# Designing a nanobody against the ParE toxin

The target is ParE, the toxin of the type II toxin-antitoxin system parDE from Algoriphagus.

Target sequence: MEFVWTYNASEEYIQILEYLEKKWSLRVANKFVQDVDEKLELLLTNYYTFQKVEEKKVQKFLINKHITLFYLVEGKKIVLLHFWNNSQDPNKLSL

Starting nanobody, numbered sequentially along the chain: EVQLVESGGGLVQAGGSLRLSCVASGIDIENSKLAWYRQPPGNERDWVATIGKFSILYADSVKGRFTVSRDNAKNTLYLQMNSLEPEDTATYYCWDYRNEIWGQGTLVTVSS

The predicted pose of the binder on its target:
Amino acid sequence: MEFVWTYNASEEYIQILEYLEKKWSLRVANKFVQDVDEKLELLLTNYYTFQKVEEKKVQKFLINKHITLFYLVEGKKIVLLHFWNNSQDPNKLSL
Amino acid sequence: EVQLVESGGGLVQAGGSLRLSCVASGIDIENSKLAWYRQPPGNERDWVATIGKFSILYADSVKGRFTVSRDNAKNTLYLQMNSLEPEDTATYYCWDYRNEIWGQGTLVTVSS
Repeated sequence: MEFVWTYNASEEYIQILEYLEKKWSLRVANKFVQDVDEKLELLLTNYYTFQKVEEKKVQKFLINKHITLFYLVEGKKIVLLHFWNNSQDPNKLSL
Repeated sequence: EVQLVESGGGLVQAGGSLRLSCVASGIDIENSKLAWYRQPPGNERDWVATIGKFSILYADSVKGRFTVSRDNAKNTLYLQMNSLEPEDTATYYCWDYRNEIWGQGTLVTVSS
């Protein structure tokens, strides 16, 4: 099982990281990096533990109170679609 | 006790290549999340790249030119820098997210 970072997910992650570091601090950016890693580890743990996977269905997973990860599973890949700011208009989300 | 030691910096012509090393002690680099940062003369540190268990991510300014890798047996993080430009001139640092530790830095100077 491996993670695949789409262009949108990668760009959104980088934008959040750069915003947090410049607007707030390296410590705040570091916390975001750690939050994402912890949640990705949980996704792998859940996959290996239950081995029940809804193929190609968009799913979401809260990273922290501000950011939601959208993803789907396709075979042995977890495809990261978006890192979404929860305060944005949900109708603007393109899946 | 965690330590990060960078090396491999130097003077290089524009268009050239250089490989930096960051030797770690007190942590297991295989399971660590690490980054390269750089500080151009007279400027703030800028993020360059991050390597973790699940991803390798690059700043737009270095995508396609720089490559991060690690050698777990040597507990060493590498930054391969190709197609260097004068704007890449900076002191390069490795950073450990977990322990919040910087290395001492290694200077890269790219001449035109």

All structures and outcomes here are computed predictions, with nothing measured in a laboratory.

## Step 1: K33T

If we swap in K33T, does the binder's predicted hold change? Yes, it improves. In CDR1, K33 packs against target V33 and forms a salt bridge with D37. Threonine keeps the packing and hydrogen-bonds to D37 instead, suggesting that a compact side chain fits better. This becomes the reference, the best design so far.

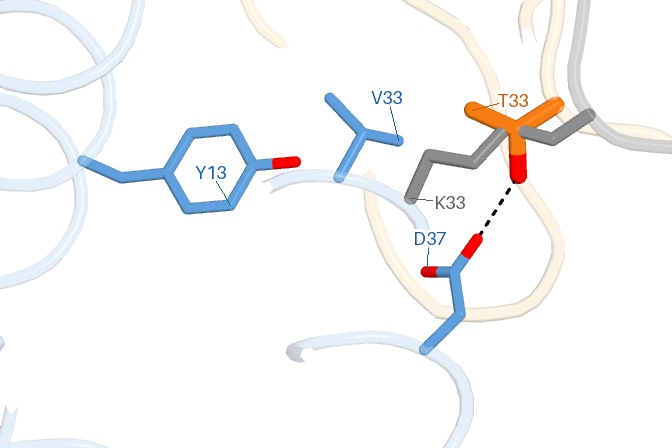
K33T near target Y13, V33 and D37, with the old side chain gray, the new one orange and target residues blue. The close-ups each come from a single predicted structure, whose polar contacts are dashed; the discussion ignores those that don't recur across predictions.

## Step 2: L57V

Is L57V predicted to harm or help the complex? It harms it. In CDR2, L57 rests against target W5, S10, Y13 and I14. Valine reaches only Y13 and I14, so it is probably too short. We keep leucine.

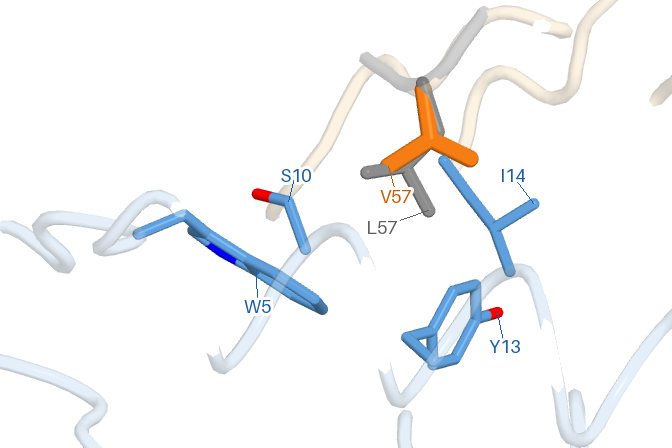
L57V with target W5, S10, Y13 and I14.

## Step 3: L57E

Can you tell whether L57E damages the interface? Yes, predicted binding suffers. Glutamate keeps leucine's contacts and adds a hydrogen bond to target S10, but burying a charge in this largely hydrophobic patch likely costs more than the bond repays. The reference stands.

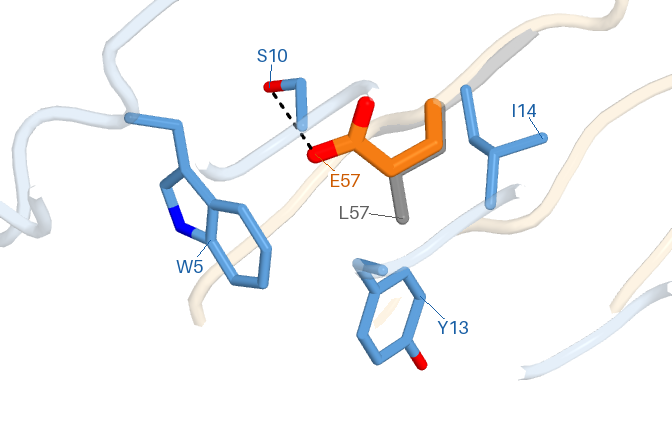
L57E beside target W5, S10, Y13 and I14.

## Step 4: E100R

Is predicted binding worse or better with E100R? Far worse, so E100 stays. This CDR3 glutamate hydrogen-bonds to target N30, whereas the arginine variant cannot be placed reliably on the target. Repulsion from nearby target R27 is a possible cause.

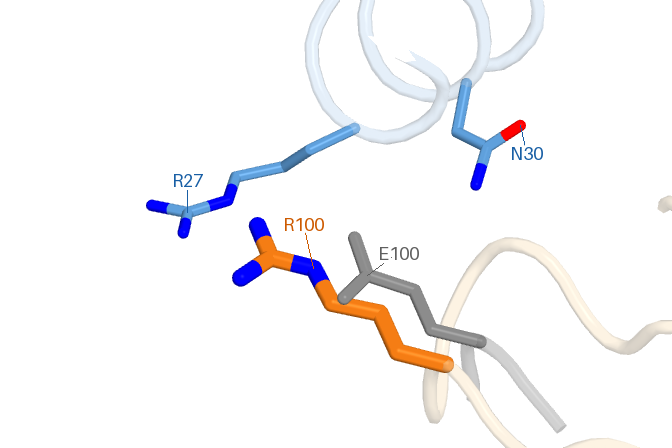
E100R with target R27 and N30.

## Step 5: T33D

Would T33D strengthen the modelled grip? No, it stays roughly where it was. Aspartate still packs on target V33, but trades the hydrogen bond to D37 for a clash of like charges. This tolerance suggests that size matters more than charge here. We retain threonine.

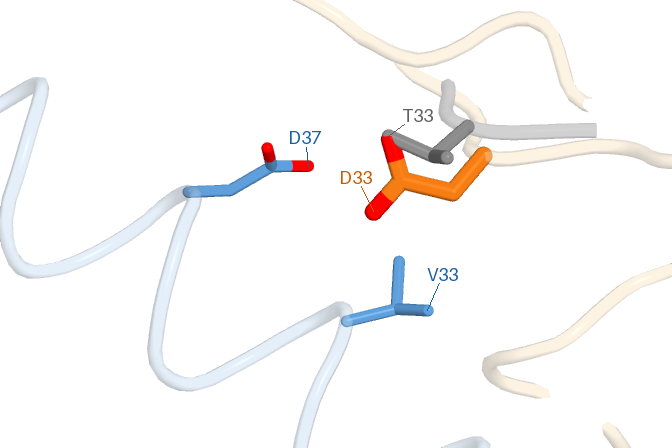
T33D beside target V33 and D37.

## Step 6: R98W

With R98W, is the binder expected to hold on any differently? Yes, it holds better. In CDR3, R98 only grazes target N30 and Q34. Tryptophan lies against Q34, D37 and E38 and hydrogen-bonds to D37. Its broad ring seems to outweigh some packing lost at binder T33 and F54, and it joins the reference.

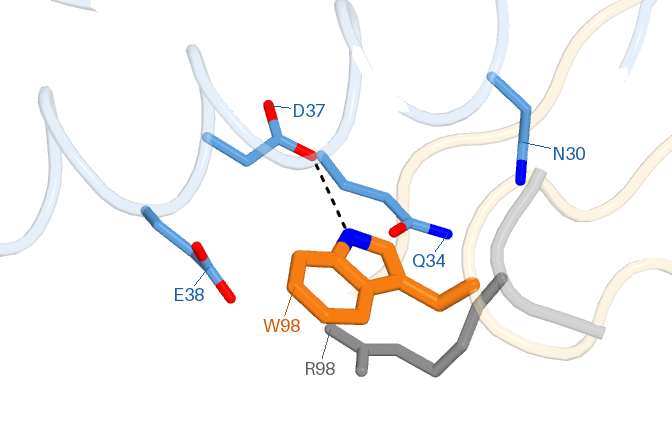
R98W with target N30, Q34, D37 and E38.

## Step 7: L57E

Is L57E harmful or helpful now that the binder carries W98? Very harmful, by prediction. Glutamate again hydrogen-bonds to target S10, but this time also loses leucine's contact with W5. Charge still seems ill suited to this patch, and L57 remains.

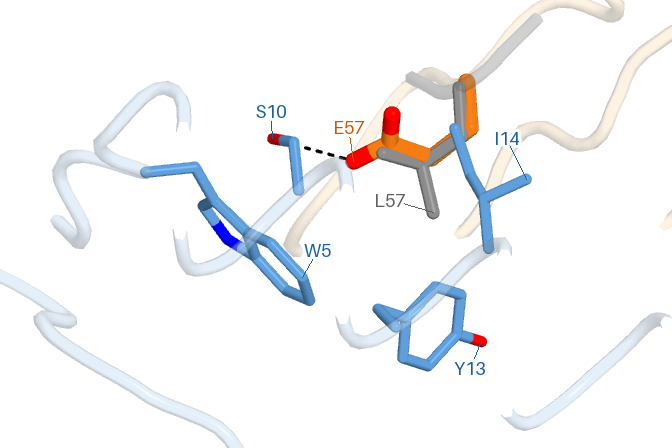
L57E near target W5, S10, Y13 and I14.

## Step 8: E100R

Does E100R damage the current reference's interface? Yes, binding is predicted to suffer. E100 now only brushes target R27, N30 and Q34, yet arginine brings a positive charge close to R27. Even a lightly engaged position can apparently introduce repulsion, so we keep glutamate.

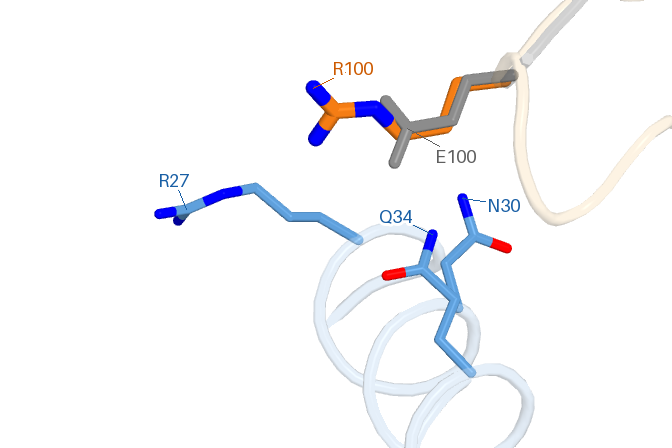
E100R with target R27, N30 and Q34.

## Step 9: K53T/Y97F

Is computed binding worse or better with K53T/Y97F? Worse, and neither is kept. In CDR2, threonine loses K53's salt bridge to target E41 and finds no steady partner. In CDR3, phenylalanine preserves Y97's packing on target N30 and V33 and its backbone hydrogen bond to Q34. The lost bridge is the visible change, but we cannot separate the two effects.

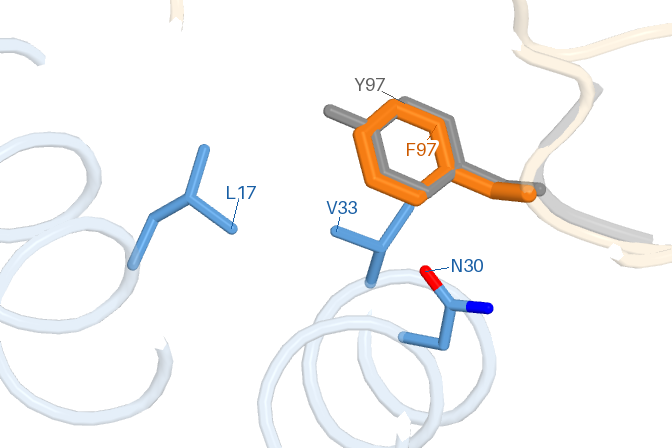
Y97F with target L17, N30 and V33.

## Step 10: S55G

Would S55G tighten the predicted grip? No, it is about the same. In CDR2, S55 packs on target W5, which glycine hardly reaches. The serine side chain appears to contribute little, and the reference is unchanged.

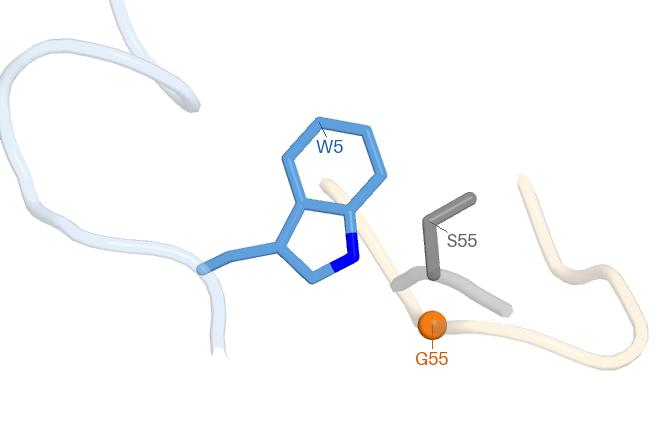
S55G beside target W5.

## Step 11: Y97L

If we swap in Y97L, does the modelled hold change? Yes, it weakens greatly. Y97 packs against target N30 and V33, but with leucine no dependable binding arrangement emerges. A flat aromatic ring may be needed against this helix. Tyrosine stays.

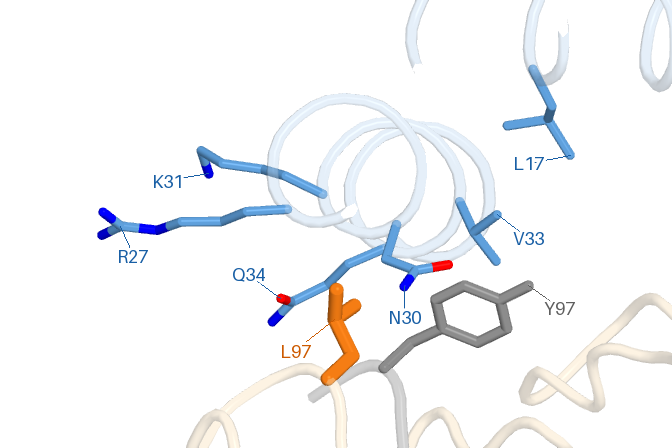
Y97L with target L17, R27, N30, K31, V33 and Q34.

## Step 12: F54P

Is F54P expected to harm or help? It does great harm and is dropped. In CDR2, F54 reaches target F3, L40, E41 and L44, while its backbone hydrogen-bonds to W5. Proline merely packs on W5. Its short reach, missing backbone NH and rigidity could all contribute.

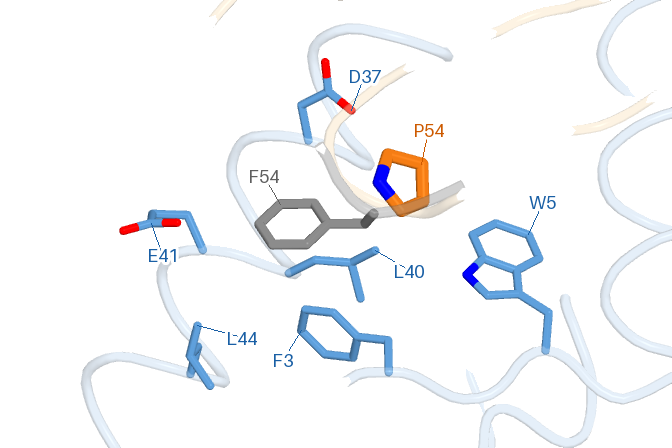
F54P with target F3, W5, D37, L40, E41 and L44.

## Step 13: S55Y

Can you tell whether S55Y damages the interface? It does not; predicted binding benefits. Serine touches only target W5, whereas tyrosine packs on W5 and Y13 and hydrogen-bonds to Y13 and D37. A ring with a polar tip seems well matched to this mixed surface. Y55 enters the reference.

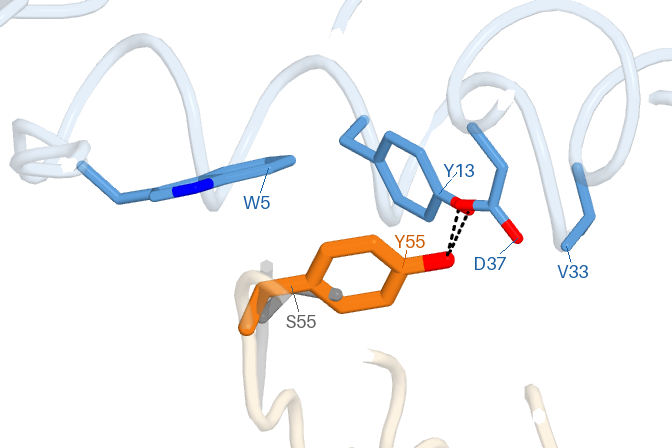
S55Y with target W5, Y13, V33 and D37.

## Step 14: F54R/W95R

Is predicted binding worse or better with F54R/W95R? Better, and both are carried forward. R54 gives up phenylalanine's contact with target L40 and the backbone bond to W5, but still packs on F3, E41 and L44 and forms a salt bridge with E41. In CDR3, R95 exchanges tryptophan's packing on target L26 and N30 for a salt bridge with E21, keeping a hydrogen bond to N30.

Elsewhere, binder Y55 picks up target L40, while framework Y37 loses target E21. Pairing arginines with target acids plausibly helps, though neither substitution can be credited alone.

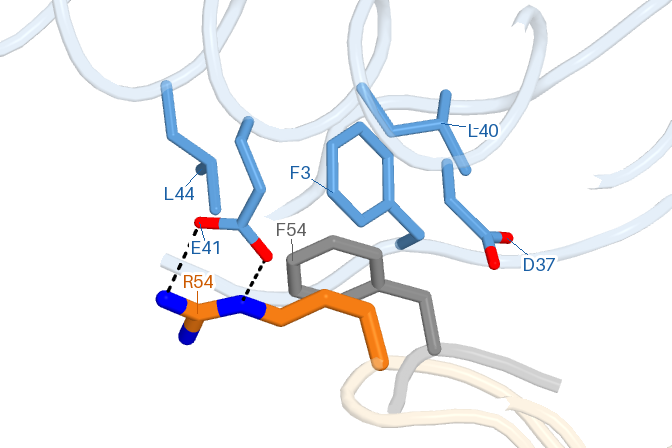
F54R with target F3, D37, L40, E41 and L44.

## Step 15: K53S

Would K53S strengthen the computed grip? No, it changes little. K53 now makes only glancing contact with target E41, as does serine. With binder R54 bridging to E41, the lysine is perhaps dispensable, but the reference keeps it.

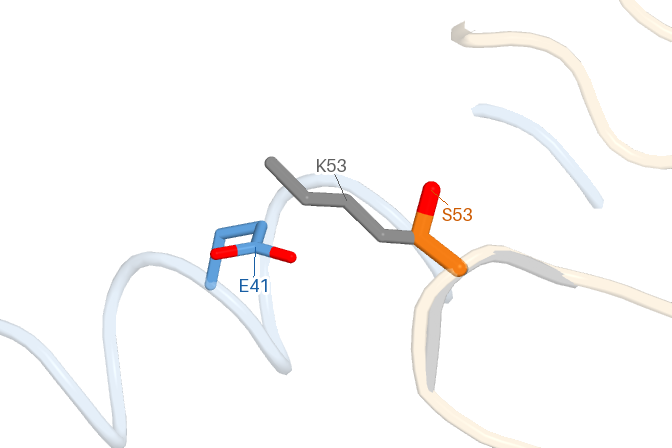
K53S beside target E41.

## Step 16: Y97R

With Y97R, is the binder predicted to hold on differently? Yes, far less well. Y97 packs on target L17 and V33, with a backbone bond to Q34. Arginine keeps L17 and gains a salt bridge with E21 and hydrogen bonds to N30, but loses V33 and Q34. Binder T33, Y55 and D60 also lose contacts. The new polar bonds apparently cannot replace the ring, so Y97 remains.

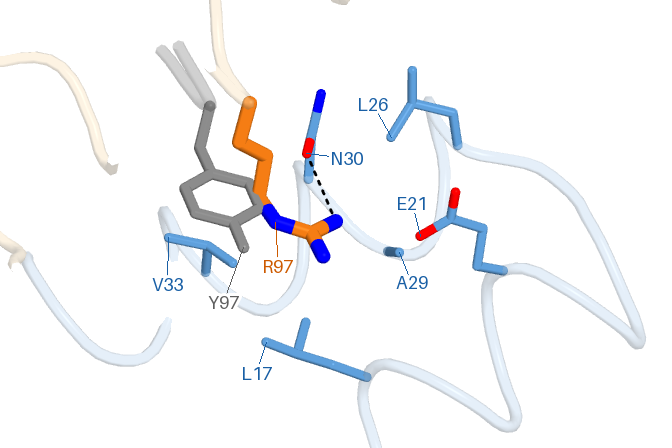
Y97R with target L17, E21, L26, A29, N30 and V33.

## Step 17: L57Y

Is L57Y harmful or helpful in the modelled complex? Harmful, so leucine stays. L57 packs on target W5 and Y13, whereas tyrosine shifts to S10 and I14 and hydrogen-bonds to E11. Binder Y55 also loses target L40. The ring may be too bulky for leucine's place.

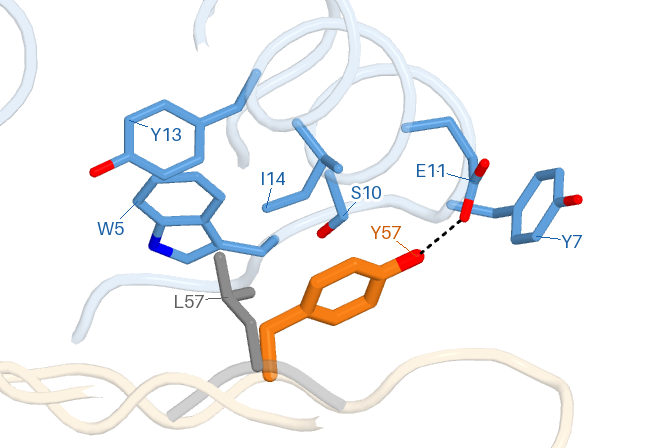
L57Y with target W5, Y7, S10, E11, Y13 and I14.

## What this target wants from a binder

The best design carries K33T/F54R/S55Y/W95R/R98W. It has a confidently modelled interface and is predicted to bind far better than the starting nanobody.

Final sequence: EVQLVESGGGLVQAGGSLRLSCVASGIDIENSTLAWYRQPPGNERDWVATIGKRYILYADSVKGRFTVSRDNAKNTLYLQMNSLEPEDTATYYCRDYWNEIWGQGTLVTVSS

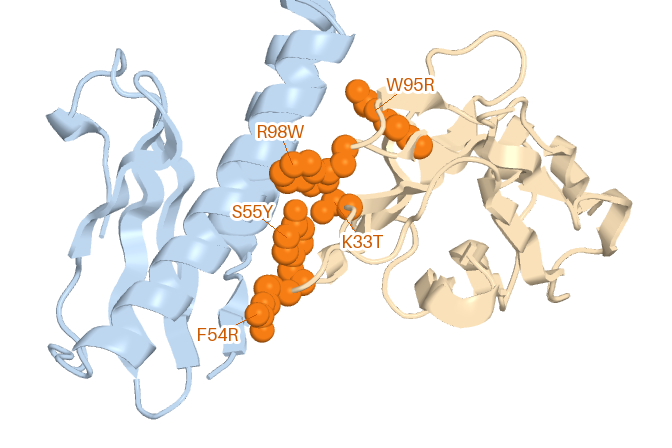
The final complex, with the target pale blue, the binder pale orange and side chains that differ from the start as orange spheres.

The predictions favor aromatic rings at three binder positions: Y55 against target W5 and L40, Y97 against L17 and V33, and W98 across Q34, D37 and E38. Target D37 is a polar hub, hydrogen-bonding with binder T33, Y55 and W98. Position 33 does best with a short side chain, and position 57 with leucine against target W5 and Y13.

They also favor complementary charges: binder R54 with target E41 and binder R95 with target E21, tested only together, and binder E100 near target R27. Binder position 53 looks tolerant once these are in place.

The changes to avoid in the binder are proline at 54, leucine or arginine at 97, arginine at 100, and valine, glutamate or tyrosine at 57. At 57 and 97, extra polar bonds do not make up for losing the side chain that is predicted to fit.